The target is a helix-turn-helix domain-containing protein from Bacillales.

Target sequence: MNPLFHVFTSREAAKKWGLSPNTVTQWCNRGKFQEDEARKSEKVWLVTRAGMIRLTRRDEGTKKEEK

Starting antibody Fv, numbered sequentially along each chain: VH: EVQLLESGPELVRLGASVKVSCKASGYTSTNLAMYWVKQSHGKSLEWIGYILRDYSYTSYNQKFKGKATLTVDKSSSTAFMHLNSLTSEDSAVYYCARSRLGSYDNQTMAYWGQGTSVTVSS VL: DIVMTQAAPSVPVTPGESVSISCRSSKSVLDDDGNNKLYWFLQRPGQSPQLLIYRASNRASGVPDRFSGSGSGTAFTLRISKVEAEDVGVYYCMQDLEEPLTFGGGTKLDVK

In silico complex, binder last:
Amino acid sequence: MNPLFHVFTSREAAKKWGLSPNTVTQWCNRGKFQEDEARKSEKVWLVTRAGMIRLTRRDEGTKKEEK
Amino acid sequence: EVQLLESGPELVRLGASVKVSCKASGYTSTNLAMYWVKQSHGKSLEWIGYILRDYSYTSYNQKFKGKATLTVDKSSSTAFMHLNSLTSEDSAVYYCARSRLGSYDNQTMAYWGQGTSVTVSS
Amino acid sequence: DIVMTQAAPSVPVTPGESVSISCRSSKSVLDDDGNNKLYWFLQRPGQSPQLLIYRASNRASGVPDRFSGSGSGTAFTLRISKVEAEDVGVYYCMQDLEEPLTFGGGTKLDVK
Repeated sequence: MNPLFHVFTSREAAKKWGLSPNTVTQWCNRGKFQEDEARKSEKVWLVTRAGMIRLTRRDEGTKKEEK
Repeated sequence: EVQLLESGPELVRLGASVKVSCKASGYTSTNLAMYWVKQSHGKSLEWIGYILRDYSYTSYNQKFKGKATLTVDKSSSTAFMHLNSLTSEDSAVYYCARSRLGSYDNQTMAYWGQGTSVTVSS
Repeated sequence: DIVMTQAAPSVPVTPGESVSISCRSSKSVLDDDGNNKLYWFLQRPGQSPQLLIYRASNRASGVPDRFSGSGSGTAFTLRISKVEAEDVGVYYCMQDLEEPLTFGGGTKLDVK
């Protein structure tokens, strides 16, 4: 497992999980990630794939089903 | 339409193990969690855990840690639940379920398998 | 763990009448985004559970509009107007705010 492909900026994670641009940043600011799932690096939040899976119950790139 | 097809009924001895399968067909989103739920006879539903197909990421209800192990075979789109050290308390119907990710949001456990009856005999 | 309580184990009803089924949670299930993570399922005799209502008030695909959900926070109601014979079964509420996901004890709809 290459760790570089399992960490994202909060903005990048929002795009990859199909969320609005600020959603993951808001989760970070509200403390929804566990200690090992997010870290602020300078001005930018970094989040893990595991944290995103825990909060969304899906992985990136999951295709929406039309109704 | 998404269909979840579970393996057939199991009659097993005390102390043995059993493996229940759940194969997804139809719309083939591979990145949604597969949930497992237990229903003892005449009782409510208990969440066992879920597994993501692509990473084998799992989350368990603490009550079922050590009892249930969730795995997935990516090539066959099949999820598995392994129950070990069976007792009479494990006799139940076991369901797999999957959410629907719609245009607006996630509908948790929108699709259910038909259930697998596990009967533990002495 | 969030405890989900359905105070009535069964509710008798006559076809054509309306009925309400209640569910309470031991803790608010309202998330930070304003969504009540509360779900309703129907399990008809001999069948798997079927999702009826998600996020407290939204009907799942294919569910008739005689089913409606309401409530917020810790108290929720499923209303079934003009009950039909096919509505017989056990109704469960469930929360998906935090793990472990938990279900209520169920309310059996006794259609005469």

Every structure and effect on binding described here is computed, not measured.

## Variant 1

Q: What happens when heavy Tyr35 goes to Asp and heavy Tyr57 to Lys?

A: The variant is predicted to bind worse, so the starting design remains the template. Asp35 replaces a hydrogen bond to target Arg57 with a salt bridge, but Lys57 reaches only target Ile53, where the tyrosine also covered Ala50. A ring probably suits this nonpolar helical patch better, though neither mutation is tested alone.

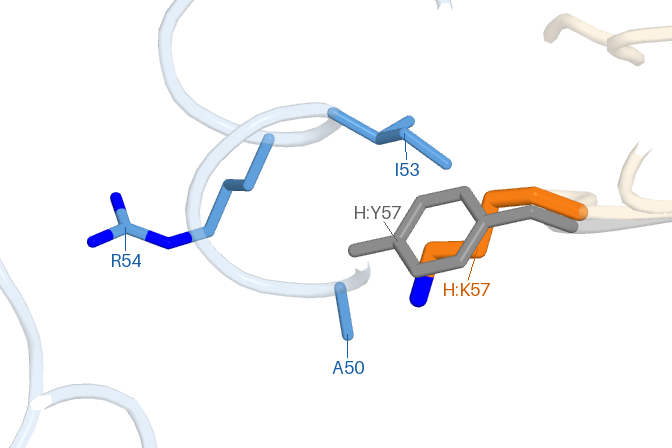
Heavy Tyr57 to Lys, with the old side chain gray, the new one orange, and target Ala50, Ile53 and Arg54 blue. These views use one predicted model apiece and draw its polar contacts as dashes; the discussion ignores those that don't recur across predictions.

## Variant 2

Q: How does the template respond to heavy Tyr55 to Val with heavy Arg100 to Tyr?

A: Predicted binding is about the same, and the template stays. Position 55 has no lasting contact either way. Tyr100 gives up the salt bridge to target Glu65, but keeps the hydrogen bonds to the backbone of Glu65 and Glu66 and adds contact with Lys67. That bridge appears dispensable.

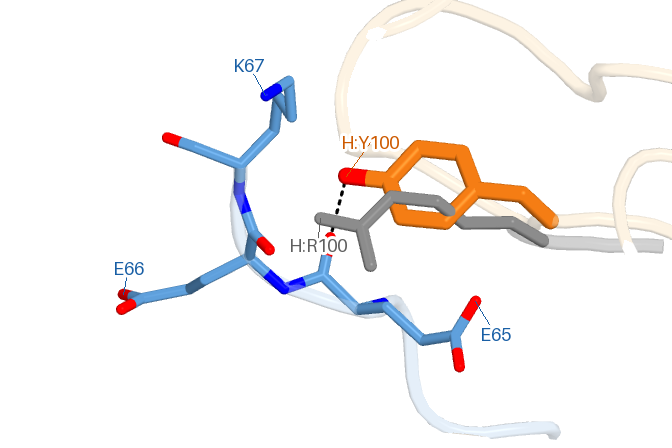
Heavy Arg100 to Tyr beside target Glu65, Glu66 and Lys67.

## Variant 3

Q: What follows from heavy Leu52 to His and heavy Gly102 to Met?

A: The pair is predicted to be very damaging and is dropped. Leu52 lay against target Ile53, Arg58 and Asp59, while Gly102 only grazed the target. The variant cannot be placed reliably, so it is only a guess that a polar ring fits poorly beside target Ile53.

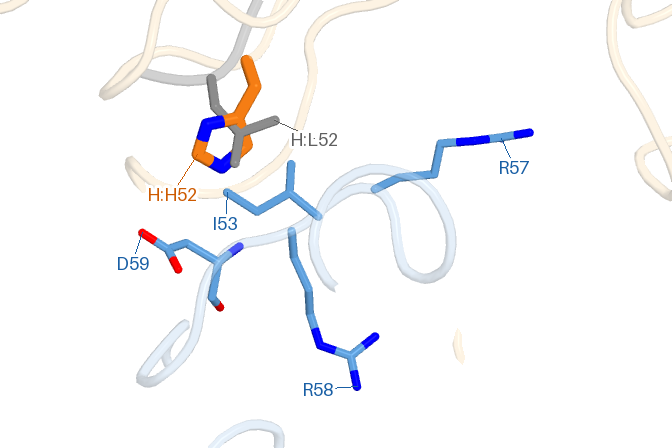
Heavy Leu52 to His near target Ile53, Arg58 and Asp59.

## Variant 4

Q: And heavy Tyr35 to Arg with heavy Tyr57 to Trp?

A: This comes out far behind in the prediction, with no trustworthy arrangement of the complex. Arg35 would put a positive charge where tyrosine hydrogen-bonded to target Arg57, and Trp57 would add bulk over target Ala50 and Ile53. Either could be responsible.

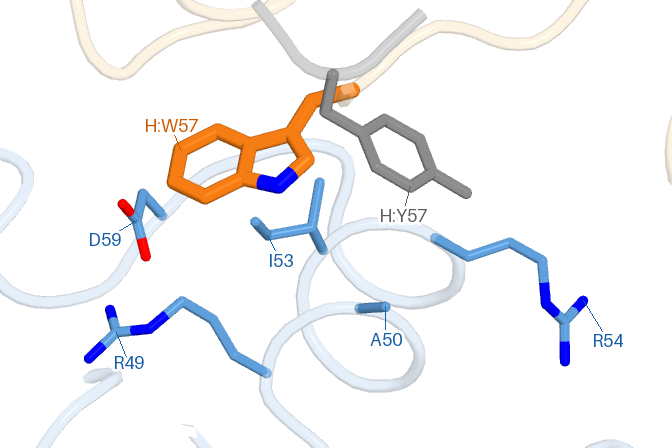
Heavy Tyr57 to Trp near target Ala50 and Ile53.

## Variant 5

Q: What if heavy Tyr57 to Lys is paired with light Asp33 to Asn?

A: The pair is expected to reduce affinity, and its placement is uncertain. It removes both the ring over target Ala50 and Ile53 and the charge that paired light Asp33 with target Arg30. Both variants containing heavy Lys57 fall behind, which suggests keeping the tyrosine.

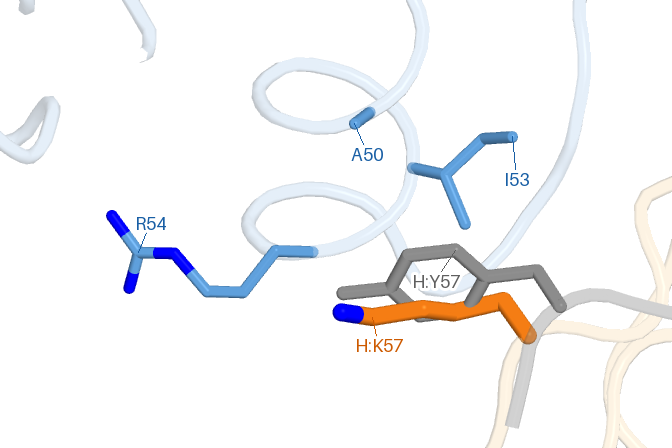
Heavy Tyr57 to Lys beside target Ala50, Ile53 and Arg54.

## Variant 6

Q: What do heavy Gly102 to Asp and light Ser61 to Tyr do?

A: They are predicted to be tolerated, without a gain, and are not kept. Both new side chains rest against target Lys67, where the old residues hardly reached the target. Extra contact with this terminal residue seems worth little, perhaps because chain ends tend to be mobile.

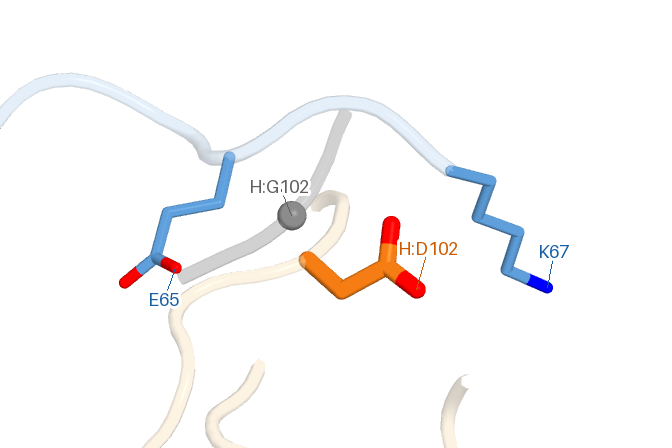
Heavy Gly102 to Asp near target Glu65 and Lys67.

## Variant 7

Q: How does heavy Thr108 to Pro fare alongside light Asp32 to Ser?

A: The variant is predicted to bind better and becomes the template. Ser32 still touches target Arg30, though the backbone hydrogen bond goes, and neighboring light Asp31 gains a salt bridge to target Lys32. Heavy position 108 has no steady contact before or after. Proline may stiffen CDR-H3, or serine may help the acidic CDR-L1 settle; the pair cannot separate these explanations.

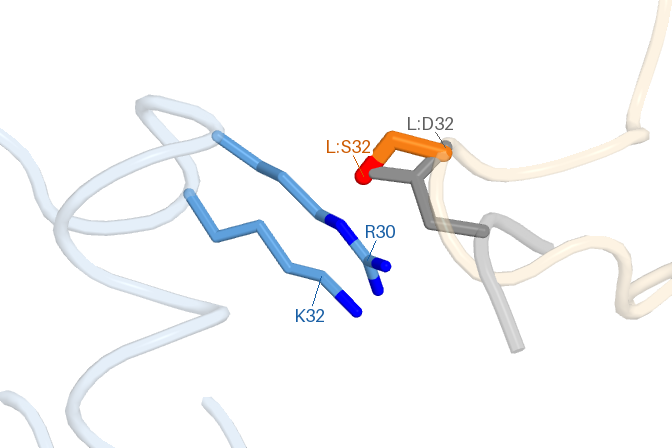
Light Asp32 to Ser beside target Arg30 and Lys32.

## Variant 8

Q: What is the effect of heavy Asp54 to Lys with light Leu101 to Phe?

A: It comes out behind the template in the prediction. Lys54 just reaches target Asp59, and Phe101 presses on target Arg57, which leucine only brushed. Hydrogen bonds from heavy Tyr27, Tyr57 and Tyr111 to the target disappear. The larger ring may disturb the fit around target Arg57.

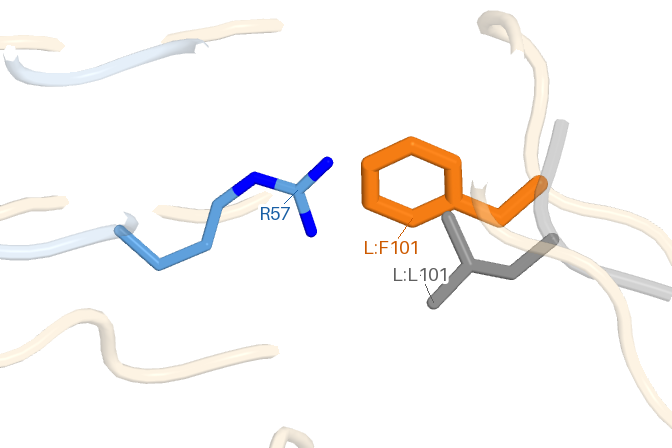
Light Leu101 to Phe next to target Arg57.

## Variant 9

Q: What about heavy Leu52 to Trp, light Ser32 to Gly and light Asp96 to Arg?

A: Together they are expected to reduce affinity sharply, and no reliable complex emerges. Light Asp96 formed a salt bridge with target Arg57, so reversing its charge plausibly causes repulsion. Trp52 may also crowd target Ile53, and Gly32 removes a side chain beside target Arg30.

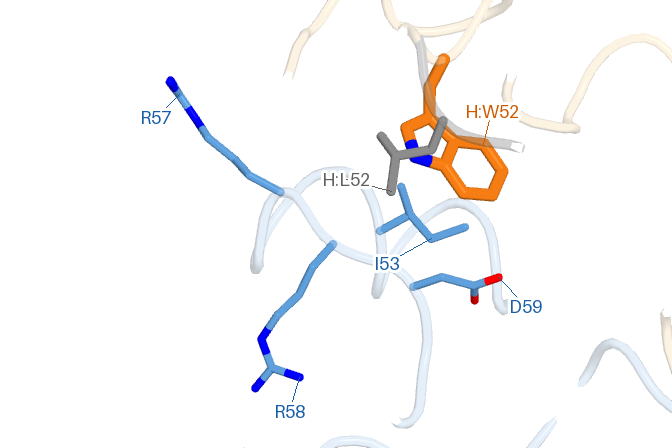
Heavy Leu52 to Trp near target Ile53, Arg57 and Arg58.

## Variant 10

Q: How do heavy Gly102 to Lys, light Ser32 to Gly and light Asp33 to Glu combine?

A: Binding is predicted to be far worse. Glu33 keeps the hydrogen bond to target Trp27 but loses aspartate's salt bridges to target Arg30 and Lys32, suggesting that length matters as well as charge. Gly32 trades packing against target Arg30 for a backbone hydrogen bond, and heavy Lys102 sits near the like-charged target Lys67. The blame may be shared.

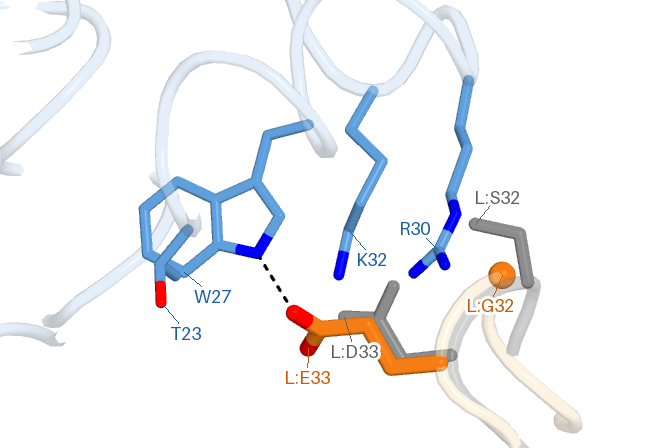
Light Asp33 to Glu and Ser32 to Gly near target Trp27, Arg30 and Lys32.

## Variant 11

Q: What results from heavy Arg100 to Ser and heavy Met109 to Lys?

A: The prediction puts this variant far behind. Ser100 loses arginine's contact with target Glu65, the antibody shifts, and heavy Arg98 loses its salt bridge to that glutamate. Position 109 has no steady target contact, but a charge at the base of CDR-H3 could unsettle the loop.

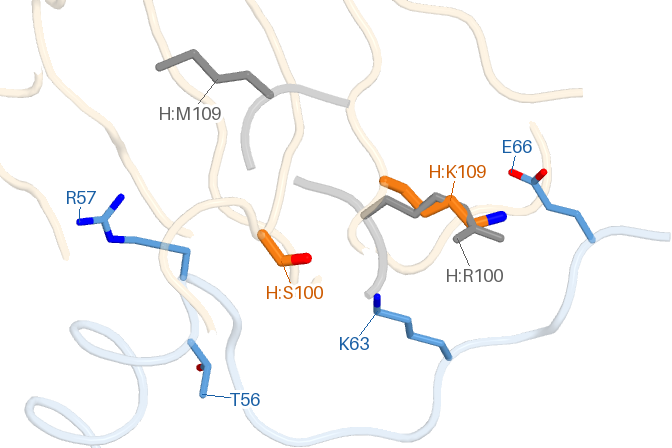
Heavy Arg100 to Ser and Met109 to Lys near target Arg57, Lys63 and Glu66, with the old binder laid onto the new pose.

## Variant 12

Q: What happens with heavy Tyr50 to Asp, Leu101 to Thr and Gly102 to Trp?

A: These are predicted to be very damaging, leaving the complex poorly defined. Tyr50 lay against target Arg57, and Leu101 against target Arg58, Thr62 and Lys64. Smaller polar residues probably cover the aliphatic parts of those side chains less well, and Trp102 may add strain.

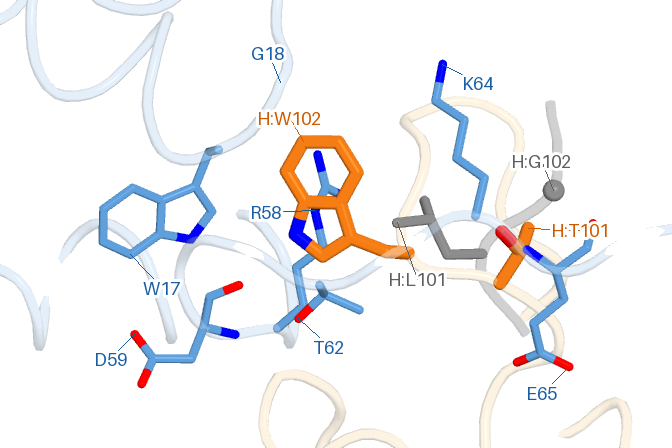
Heavy Gly102 to Trp and Leu101 to Thr near target Arg58, Thr62 and Lys64, with the variant laid onto the earlier pose.

## Variant 13

Q: How does the combination of heavy Leu52 to Val, Asp54 to Lys and Arg100 to Ser fare?

A: It comes out ahead in the prediction and is the new template. Val52 keeps contact with target Ile53 but not Arg58, Lys54 brushes target Asp59, and Ser100 only grazes target Glu65. The contacts do not explain the gain. Lys54 and Ser100 each appeared in a losing variant, so suspicion there shifts toward their partners, light Phe101 and heavy Lys109.

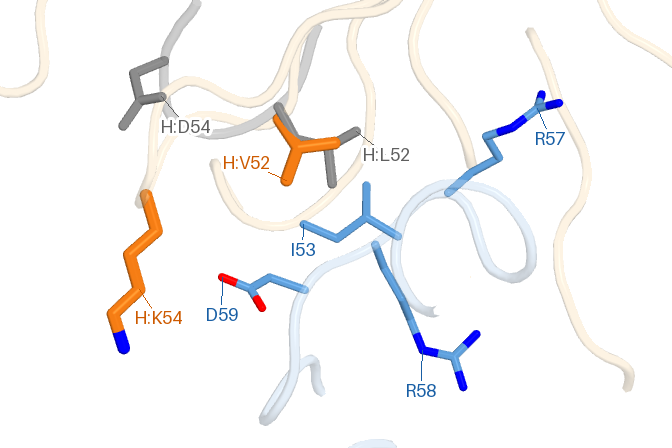
Heavy Leu52 to Val and Asp54 to Lys near target Ile53, Arg58 and Asp59.

## Variant 14

Q: What do heavy Asn31 to Asp and heavy Tyr57 to Ser bring?

A: The variant is predicted to bind worse. Asp31 keeps the backbone hydrogen bond and packing with target Asp59, although it brings like charges together. Ser57 loses target Ala50 and scarcely reaches Ile53, again pointing to the value of the tyrosine.

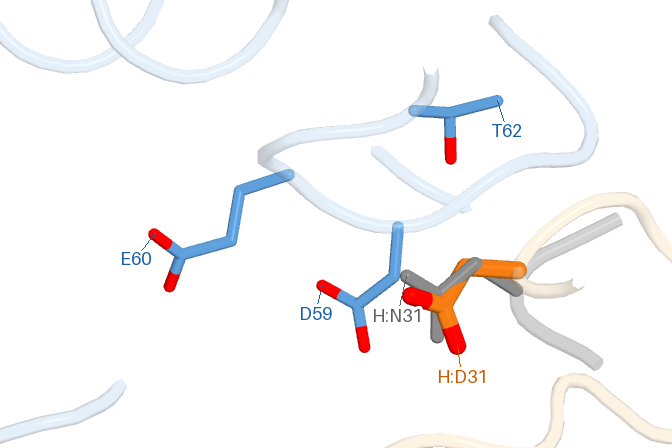
Heavy Asn31 to Asp beside target Asp59, Glu60 and Thr62.

## Variant 15

Q: And heavy Ala33 to Ser, heavy Tyr55 to Thr and light Ser61 to Thr?

A: A large loss of affinity is expected, with no dependable placement. Heavy Ala33 sat against target Arg57, backbone bonded to backbone, and may have little room for a hydroxyl. Tyr55, idle at the start, touches target His6, Arg49 and Asp59 in this template, so shrinking it may now cost more. Light Ser61 only skimmed target Glu66.

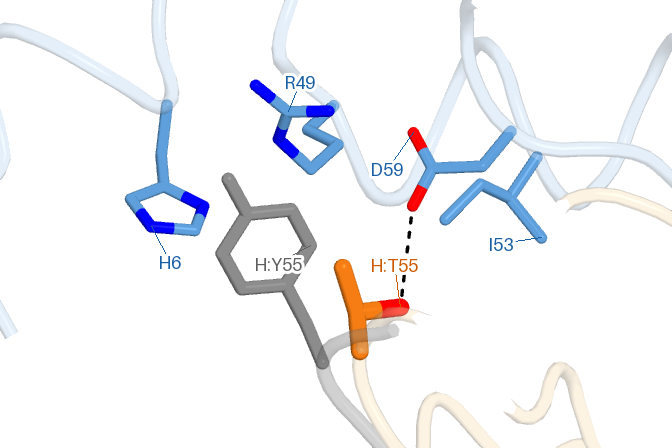
Heavy Tyr55 to Thr near target His6, Arg49 and Asp59.

## Variant 16

Q: What is the effect of heavy Ala33 to Tyr with light Ser61 to Asp?

A: Predicted binding is far worse. Tyr33 reaches target Ile53, but the antibody shifts, breaking the backbone hydrogen bonds from heavy 33 to target Arg57 and heavy Asn31 to target Asp59. Light Asp61 makes no lasting contact. The ring seems to push the paired backbones apart.

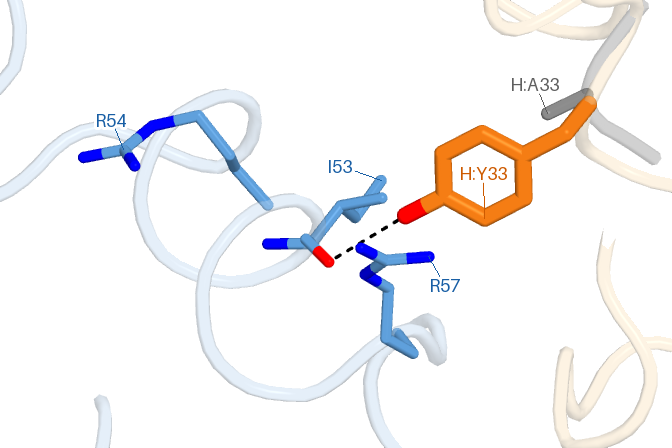
Heavy Ala33 to Tyr near target Ile53 and Arg57, with the old binder laid onto the new pose.

## Variant 17

Q: What follows from heavy Ser29 to Phe and heavy Gly102 to Arg?

A: The pair is expected to enhance affinity and becomes the template. Arg102 hydrogen-bonds to the backbone of target Glu66, which glycine only grazed, and heavy Leu101 gains a backbone hydrogen bond to target Glu65. Phe29 loses serine's slight touch on target Thr62, so any benefit from it is probably indirect. Lys102 appeared in a losing variant, so positive charge alone is a doubtful explanation.

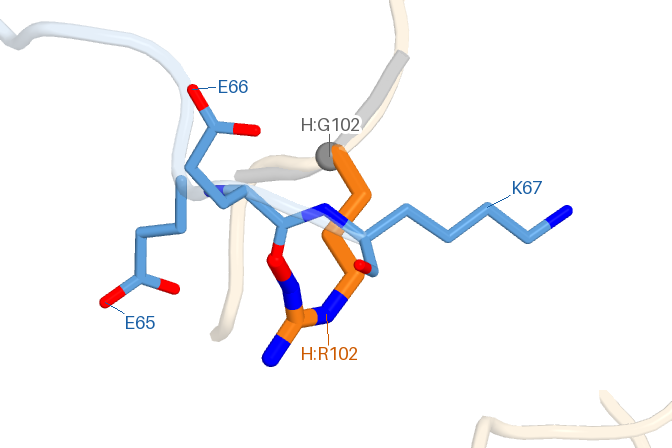
Heavy Gly102 to Arg beside target Glu65, Glu66 and Lys67.

## Variant 18

Q: What if heavy Ala33 to Tyr is paired with light Leu101 to Asp?

A: This is predicted to be very damaging, and the template stands. Asp101 gains a salt bridge to target Arg57, yet the antibody shifts and the same backbone hydrogen bonds break as in variant 16. The shared Tyr33 is the likely cause.

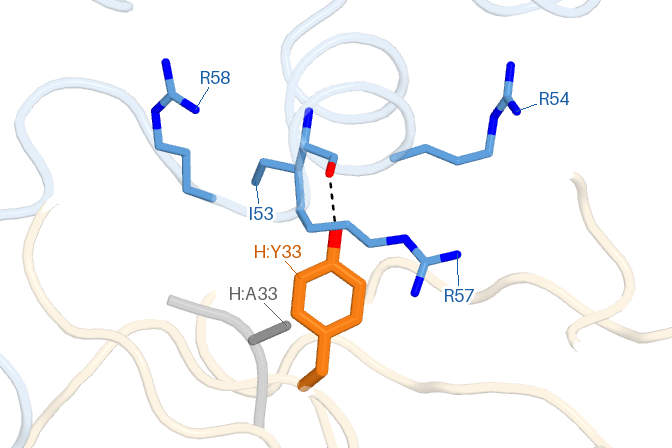
Heavy Ala33 to Tyr near target Ile53, Arg57 and Arg58.

## What the predictions favor

Variant 17 is the best design, predicted to bind far better than the start, with a confidently modelled interface. It carries heavy Ser29 to Phe, Leu52 to Val, Asp54 to Lys, Arg100 to Ser, Gly102 to Arg and Thr108 to Pro, plus light Asp32 to Ser.

Final sequence: VH: EVQLLESGPELVRLGASVKVSCKASGYTFTNLAMYWVKQSHGKSLEWIGYIVRKYSYTSYNQKFKGKATLTVDKSSSTAFMHLNSLTSEDSAVYYCARSSLRSYDNQPMAYWGQGTSVTVSS VL: DIVMTQAAPSVPVTPGESVSISCRSSKSVLDSDGNNKLYWFLQRPGQSPQLLIYRASNRASGVPDRFSGSGSGTAFTLRISKVEAEDVGVYYCMQDLEEPLTFGGGTKLDVK

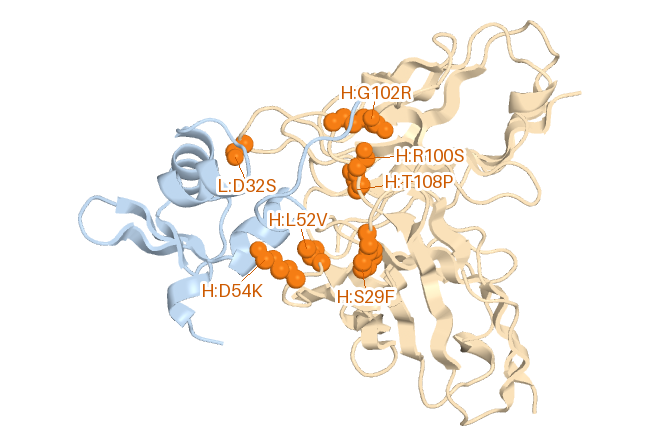
The final complex, with the target pale blue, the binder pale orange and the side chains that differ from the start as orange spheres.

The predictions favor a binder built around target Arg57, with heavy Tyr35 and Tyr50 offering hydrogen bonds and light Asp96 and Glu99 negative charge. Heavy Asn31 and a small Ala33 pair with the target backbone at Asp59 and Arg57.

On the target's helical surface, they favor a compact aliphatic residue at heavy 52 against Ile53, and tyrosines at heavy 55 and 57 over His6, Arg49, Ala50 and Ile53. Target Arg30 and Lys32 suit the short acids light Asp33 and Asp31. Along the target's tail, heavy Leu101 supplies packing, Arg98 pairs with target Glu65, and Arg102 reaches the backbone.

They disfavor bulk at heavy 33, rings at heavy 52, positive charge facing target Arg57, and replacing heavy Tyr57 or light Asp33. Because mutations always came in groups, these single-position lessons remain inferences.